# Substitutions in a nanobody binder of an Ascaridoidea globin-domain protein

The target was the GLOBIN domain-containing protein from Ascaridoidea.

Target sequence: MYRLEYCNNLRPRCMDRLNARQRHIVQETFKVLDEDAAKAGLTIYARLLCKYPQYKNIWPQFRAIPDSSLVMSRELQMYGIVFMNAMRYIVDNIDNDEAIKEKIISIAGSHKKWGVHKTHIKNILVELLEVLCDRLRRNDPEVNDAWTVFIITLADLIDEVAN

Starting nanobody (VHH), numbered sequentially from its first residue: QVQLVESGGGLVQAGDSLRLSCAASGRTSSIDLMGWFRQAPGKERERVASIDTGGSFTDYADSVKGRFTISRDNAKRTLYLQMNTLKPEDTAVYYCAALEYFDWSYWGQGTQVTVSS

Computed backbone of the complex, before any changes:
């Protein structure tokens, strides 16, 4: 069961909060992260766990990694790849409501099982944006705005299906 | 749904090599990682090696690093574990596993590897 069906008699596009230009910006700038997805994913998770050490205990795959090895581990890099795969799928299909809906249902099911809430989702996506901005070597307000809308929209969608 | 079938286990002497295979079938497009796990008697199952679907990123447990090599054949949808310089400590049931969005959701039935002195 998923809560996107509460959209009742309408089937709005999942990313309707972003206009076409913003969707294009997200797709084009994501490619910068995806040029070295393994490093991007590792950096995002390292930043997240540095800011929120307690998050190590939310995801089962992180609990088993010793704290002394965590932020430098190839295991974390592997799970960074998994994160980047999920993001790539969503970004590549940003205009495809059925593809996004299918992926959101899968993500939400896992998050509900692990007790991952909207705030956790937003926090990791904020770290993604920080890494992206570092790689772009400039702070472009239009890029920041597009990604902020994307982050909020995605986090809301996942949380609505999980709860 | 993904099905995984291991083969290649057996009884060998210390210092020998073995190659394990894992045939994957079903809806494999959602799989992010594949891996080999092992479980010795009285011990918890541990991850031995992992590989991403692209085949370019691998990771190994410290106890097997330098001796074991994980690889994939995308055309045959087959995962391999080349195990060299085997030690009695490597004795375990070896499992093929596939990860779908942070969950190791699919497992083979296992293949026994026994290494005698």

The effects described here, structures and outcomes alike, were computed with a structure prediction model, not measured, and may not reflect real binding.

## CDR2, residues 54 and 57

All told, the G54R/F57L mutant was predicted to bind the target more strongly than its parent, the starting design. Both residues sit in CDR2. G54 had made no steady contact, and R54 came close to target R88, a like charge. L57 kept the contacts of F57 with target R74, Q77, M78 and I81, while the neighbouring binder residue D59 lost its salt bridge with R74. These contacts do not explain the gain. Both substitutions were carried forward.

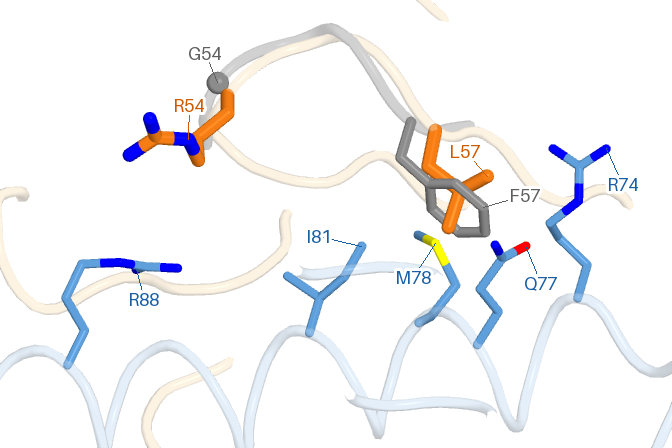
Close-up of G54R and F57L, with the old side chains in gray, the new ones in orange and target residues R74, Q77, M78, I81 and R88 in blue. These views use one predicted model apiece and draw its polar contacts as dashes; only those that persist from model to model count as bonds in the text.

## CDR3 residues 101 and 102, with CDR1 and CDR2

The L33G/L57F/Y101R/F102W mutant was flagged as probably much looser than the parent. In CDR1, L33 had packed against target M78 and V82, and G33 touched nothing steadily. In CDR3, Y101 had packed among A86, I107, S110, H111 and W114 and hydrogen-bonded to H111; R101 reached only S106. W102 gained a hydrogen bond to Y45 but lost Q61, and F57 matched L57 in its contacts. The loss of nonpolar surface at 33 and 101 together may account for the drop. The parent was retained.

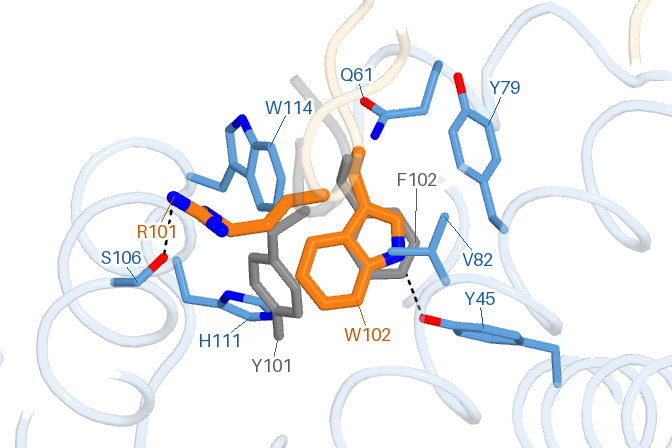
Close-up of Y101R and F102W, with target residues Y45, Q61, Y79, V82, S106, H111 and W114.

The D52V/F102Y mutant was predicted to be a weaker binder than the parent. D52, in CDR2, had packed on target I81; V52 only grazed M78 and I81. In CDR3, F102 had lain against Q61, Y79, V82, F83 and W114. Y102 gave up Q61 and Y79 and met A86 and H111 instead, while Y101 lost A86 and I107. The disturbed CDR3 packing is one possible reason, though the two substitutions cannot be separated. Neither was kept.

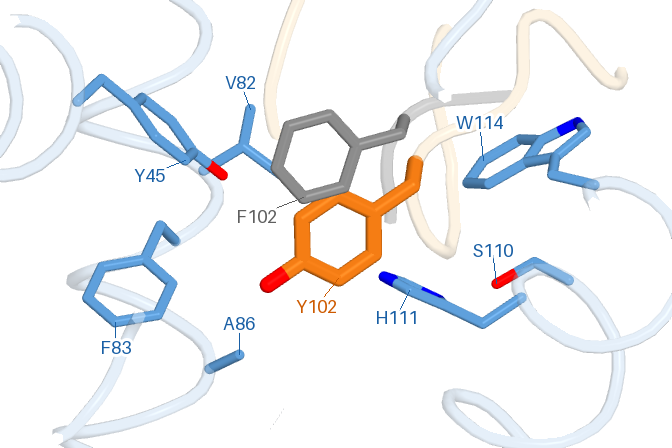
Close-up of F102Y, with target residues Y45, V82, F83, A86, S110, H111 and W114.

## CDR2, with CDR1 and the end of CDR3

All told, the D52G/L57M mutant was expected to bind the target far more weakly than the parent. G52 lost the contact of D52 with target I81 and merely brushed M78. M57 still met Q77, M78 and I81 but no longer R74, and L33 in CDR1 came away from M78. The thinner packing around M78 may have contributed. The parent was unchanged.

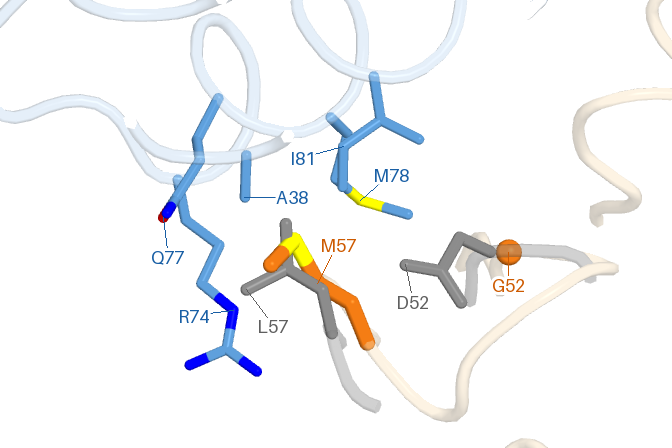
Close-up of D52G and L57M, with target residues A38, R74, Q77, M78 and I81.

The L33F/R54G/L57F/S105P mutant was flagged as probably far looser than the parent. F33 kept the M78 and V82 contacts of L33 and added I81. G54 removed the arginine near target R88, and D59 regained its salt bridge with R74. Against that, F57 held only Q77 and I81, and D103 lost a hydrogen bond to S110. Position 105, in CDR3, touched nothing steadily before or after. Proline restricts the backbone, which may have disturbed the loop, but the contacts do not settle the cause. None of the four was adopted.

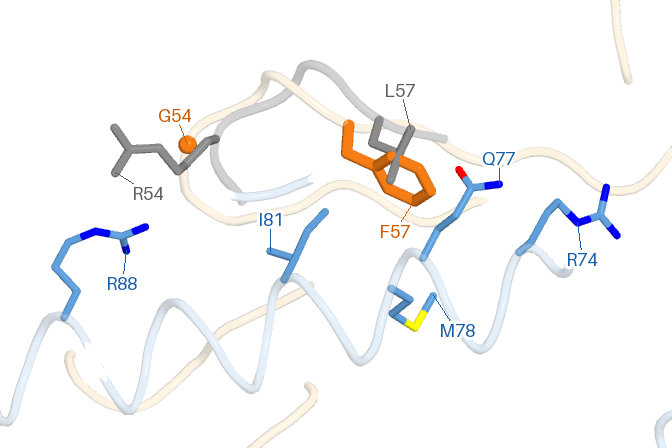
Close-up of R54G and L57F, with target residues R74, Q77, M78, I81 and R88.

The D52N/D103E mutant was predicted to be a weaker binder than the parent. N52 lost the charge of D52 and only skimmed target M78 and I81. In CDR3, E103 preserved the salt bridge of D103 with K113 and its hydrogen bond to S110, and also packed on W114. The contacts at 103 therefore give no reason for the decline, and those at 52 give only a faint one. The parent stood.

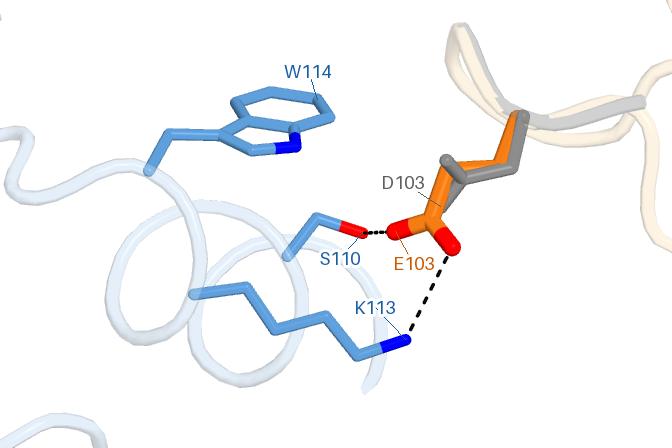
Close-up of D103E, with target residues S110, K113 and W114.

## The three loops together

All told, the D32P/L57F/L99V/D103Y mutant was expected to bind the target far more weakly than the parent. In the parent, D32 of CDR1 packed on target V82 and hydrogen-bonded to N85, L57 packed on R74, Q77, M78 and I81, L99 of CDR3 packed on V82, and D103 paired with K113. The mutant had no reliable predicted placement, so its new contacts could not be read. Proline and tyrosine cannot supply the negative charge of D32 and D103, which may have mattered. The parent was kept.

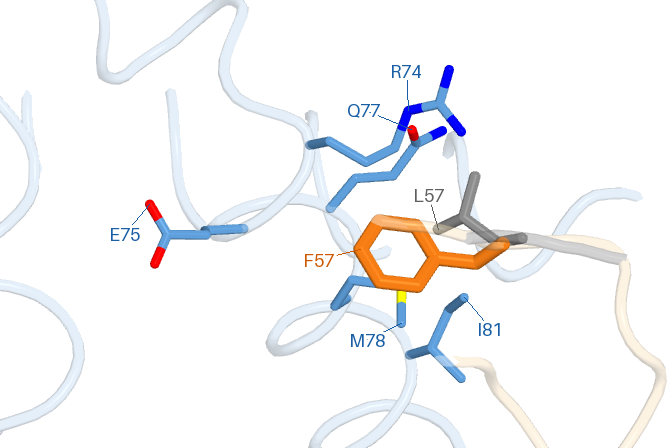
Close-up of L57F, with the mutant laid onto the pose of the earlier design and target residues R74, E75, Q77, M78 and I81.

The D32S/R54W/L57G/F102T mutant was flagged as probably much looser than the parent. Again, the modelled complex was too uncertain for new contacts to be described. What stood to be lost was clear: the side chain of L57, absent in glycine, and the broad aromatic face of F102 against target Q61, Y79, V82, F83 and W114, which the small, polar T102 could not replace. That loss of bulk is a likely contributor, but the four substitutions were not isolated. None was retained.

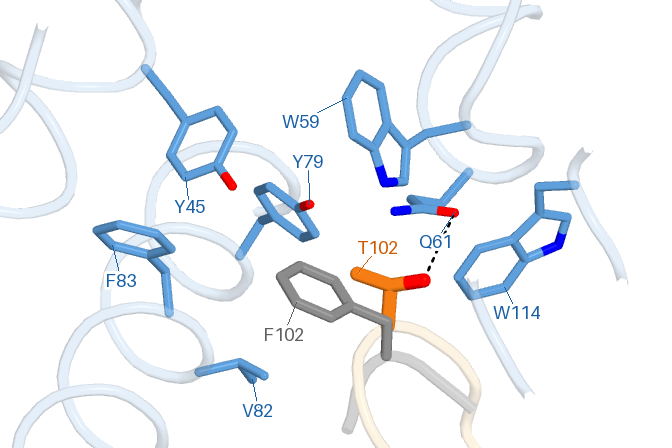
Close-up of F102T, with target residues Y45, W59, Q61, Y79, V82, F83 and W114.

The S50I/L57R mutant was predicted to be a weaker binder than the parent. Both residues lie in CDR2. I50 packed on target M78, which S50 had only grazed. R57 turned to A38 while holding M78 and I81, and gave up R74 and Q77. A positive charge probably suits this site poorly, since it is largely nonpolar and includes target R74. The added packing at 50 did not offset the loss. The parent remained.

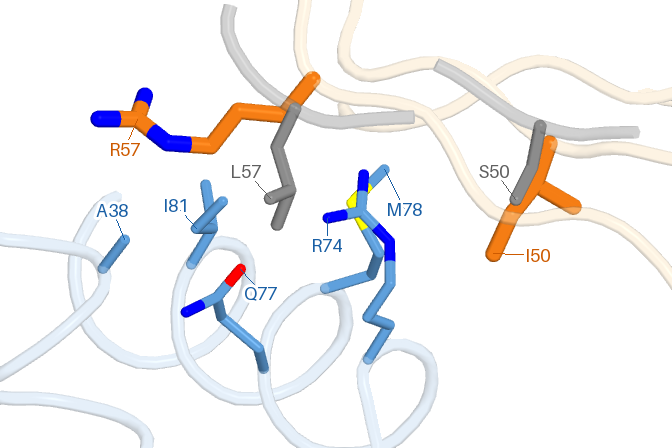
Close-up of S50I and L57R, with target residues A38, R74, Q77, M78 and I81.

All told, the L33F/S56T/L57F/F102Y mutant was expected to bind the target more strongly than the parent. F33 kept M78 and V82 and added I81. F57 held the same target residues as L57, and D59 regained its salt bridge with R74. Y102 formed a hydrogen bond to Y45 and packed on Y45, Q61, Y79, V82 and W114, leaving F83. T56, in CDR2, made no steady contact, like S56. Larger aromatic surface at 33 and a new polar contact at 102 plausibly helped, although F102Y had accompanied a decline beside D52V. All four substitutions were carried forward.

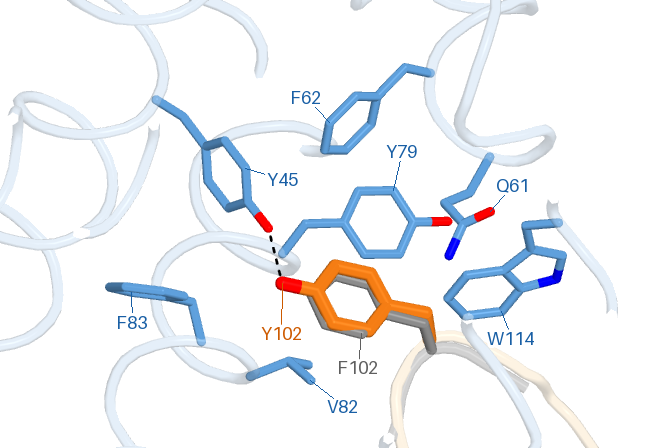
Close-up of F102Y, with target residues Y45, Q61, F62, Y79, V82, F83 and W114.

## CDR3 aromatics and the area around M78 and V82

The F33P/F57L/Y101L/Y102W mutant was flagged as probably far looser than the parent. No dependable placement was predicted, so only the parent's contacts can be discussed. F33 had packed on target M78, I81 and V82, and Y101 and Y102 had hydrogen-bonded to H111 and Y45. L101 could not make such a side-chain hydrogen bond, and P33 lacked the aromatic ring; either may have contributed. The parent was retained.

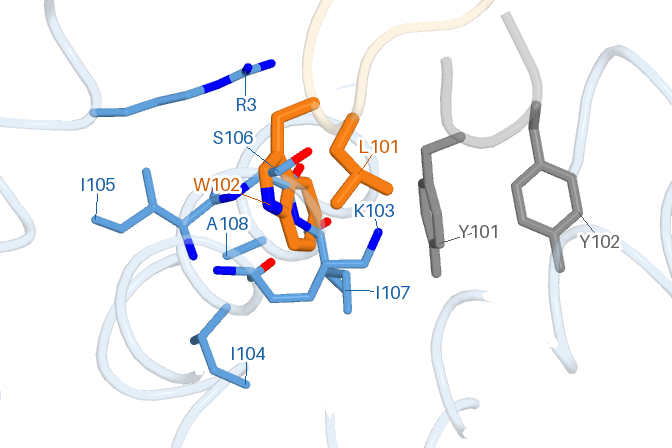
Close-up of Y101L and Y102W, with the mutant laid onto the pose of the earlier design and target residues R3, K103, I104, I105, S106, I107 and A108.

The S50T/D52S/D59S/Y102I mutant was predicted to be a much weaker binder than the parent. T50 packed on target M78, and S52 lost the slight touch of D52 on I81. S59 still lay against R74 but without the salt bridge of D59. I102 lost the hydrogen bond to Y45 and the packing on Q61 and V82, keeping Y79 and W114 and adding S110. The missing charge pair and hydrogen bond probably weighed together. None of these substitutions was kept.

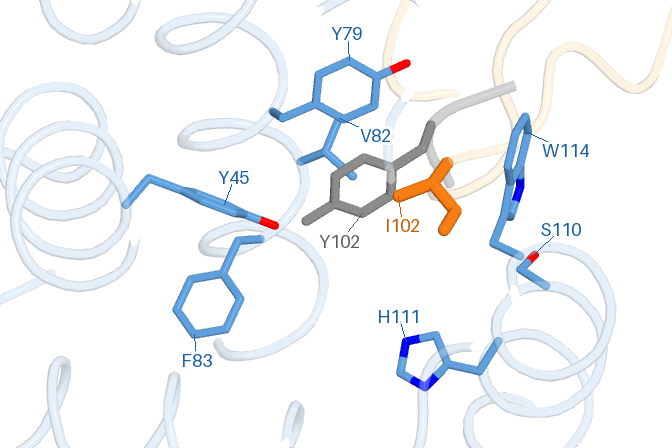
Close-up of Y102I, with target residues Y45, Y79, V82, F83, S110, H111 and W114.

All told, the T53S/L99M mutant was expected to bind the target more strongly than the parent. In CDR3, L99 had only skimmed target V82, whereas M99 packed on M78. S53, in CDR2, just brushed N85, where T53 had made no steady contact. The longer, flexible, nonpolar methionine is the likelier source of the gain, though the pair was not separated. Both were carried forward.

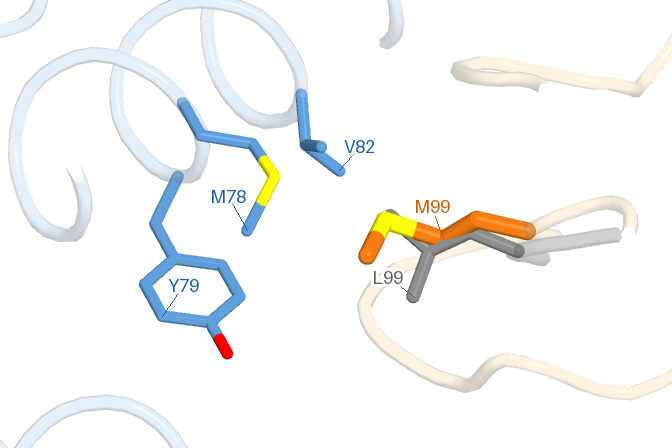
Close-up of L99M, with target residues M78, Y79 and V82.

## The charged contacts, residue 33 and CDR3

The R27S/D52L mutant was flagged as probably far looser than the parent. R27, in CDR1, had formed a salt bridge with target E102, and S27 made no steady contact. L52 packed on I81 more firmly than D52 had, yet R54 lost its salt bridge with target D34. Loss of these charge pairs is the plainest explanation. The parent was unchanged.

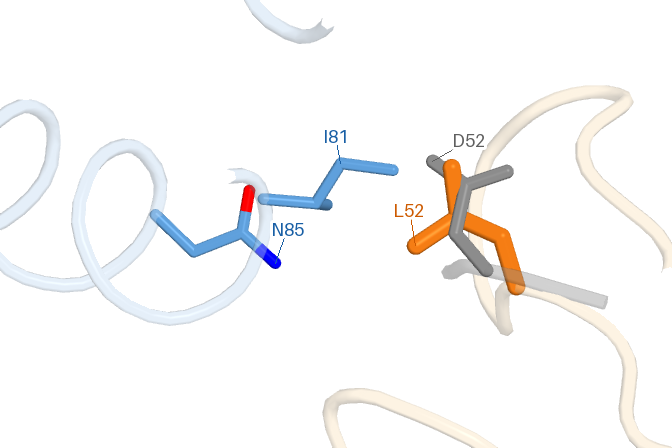
Close-up of D52L, with target residues I81 and N85.

The F33L/D59Y mutant was predicted to be a much weaker binder than the parent. L33 kept target M78 but lost I81 and V82. Y59 gave up the salt bridge and packing of D59 with R74 and only grazed E75 and M78. The lost charge pair and the smaller side chain at 33 may both have counted. Neither was adopted.

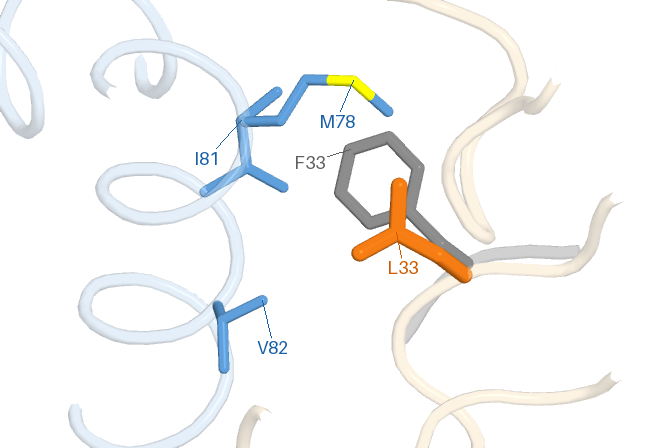
Close-up of F33L, with target residues M78, I81 and V82.

All told, the S50H/D52N/Y101K/D103E mutant was expected to bind the target far more weakly than the parent. H50 packed on target M78, and N52 still merely touched I81. K101 lost I107, H111 and W114 and skimmed S106 and S110. E103 no longer reached K113, unlike in the earlier mutant carrying D103E, and R27 lost E102. Replacing an aromatic ring with a charged, flexible chain at 101 probably hurt. The parent stood.

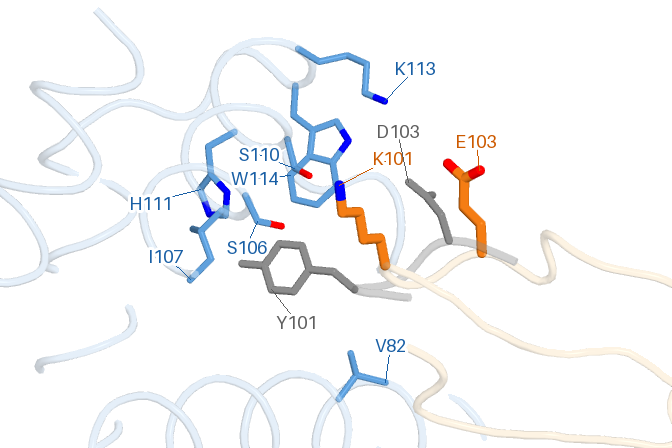
Close-up of Y101K and D103E, with target residues V82, S106, I107, S110, H111, K113 and W114.

The F33V/D52Y/F57L/Y102L mutant was flagged as probably far looser than the parent. Its placement was not reliably predicted, so new contacts were unreadable. F33 had packed on target M78, I81 and V82, and Y102 had hydrogen-bonded to Y45. Neither V33 nor L102 is aromatic, and L102 has no polar group to replace the tyrosine's, a possible reason. The parent was retained.

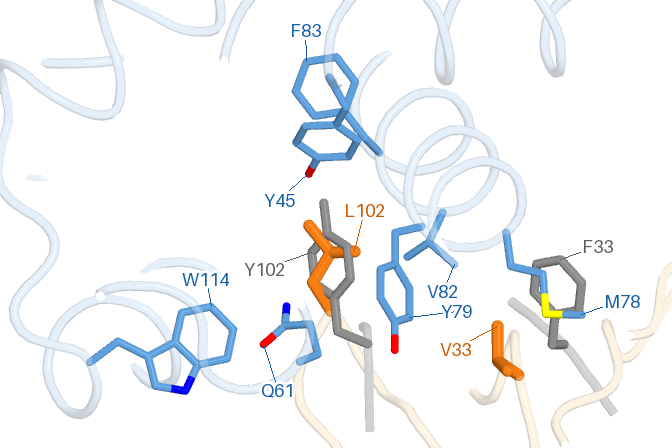
Close-up of F33V and Y102L, with target residues Y45, Q61, M78, Y79, V82, F83 and W114.

The best design overall was therefore the T53S/L99M mutant, which also carried L33F, G54R, S56T and F102Y relative to the start, with F57 restored. It was predicted to bind far more strongly than the starting design.

Best design: QVQLVESGGGLVQAGDSLRLSCAASGRTSSIDFMGWFRQAPGKERERVASIDSRGTFTDYADSVKGRFTISRDNAKRTLYLQMNTLKPEDTAVYYCAAMEYYDWSYWGQGTQVTVSS

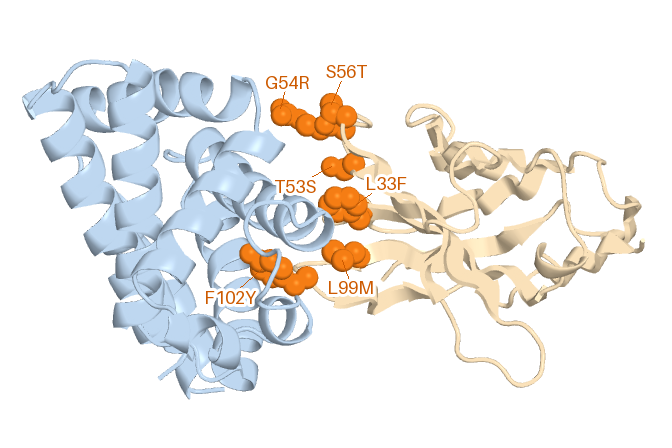
The whole complex of the final design, with the target in pale blue, the binder in pale orange and the side chains that differ from the start as orange spheres.

## What this target wants from a binder

The predictions favored a nonpolar and aromatic core framed by charge pairs. Position 33 faced target M78, I81 and V82 and did best with phenylalanine; glycine, proline, valine and a return to leucine all appeared in weaker mutants. Position 57 accepted phenylalanine or leucine, while methionine, glycine and arginine came with losses. At 99, methionine packing on M78 looked favorable.

In CDR3, tyrosine at 101 was worth keeping for H111 and W114: arginine, leucine and lysine all accompanied large drops. Tyrosine at 102 suited the Y45, Q61, Y79, V82 and W114 surface, but its benefit seemed to depend on the rest of the design. Tryptophan, threonine, isoleucine and leucine there all came with large losses.

Around this core, the favored charges were R27 toward E102, R54 toward D34, D59 toward R74 and D103 toward K113. Unaltered R47 also paired with E75. D32 was best left in place for V82 and N85. Every replacement of D52 accompanied a loss, though its weak contacts do not show why. Extra packing on M78 from position 50 never brought a gain.

Most substitutions were tested in company, so these preferences are stronger for whole combinations than for single residues. The predictions advise against removing the charge pairs, shrinking the aromatic side chains or placing charge at 57 or 101.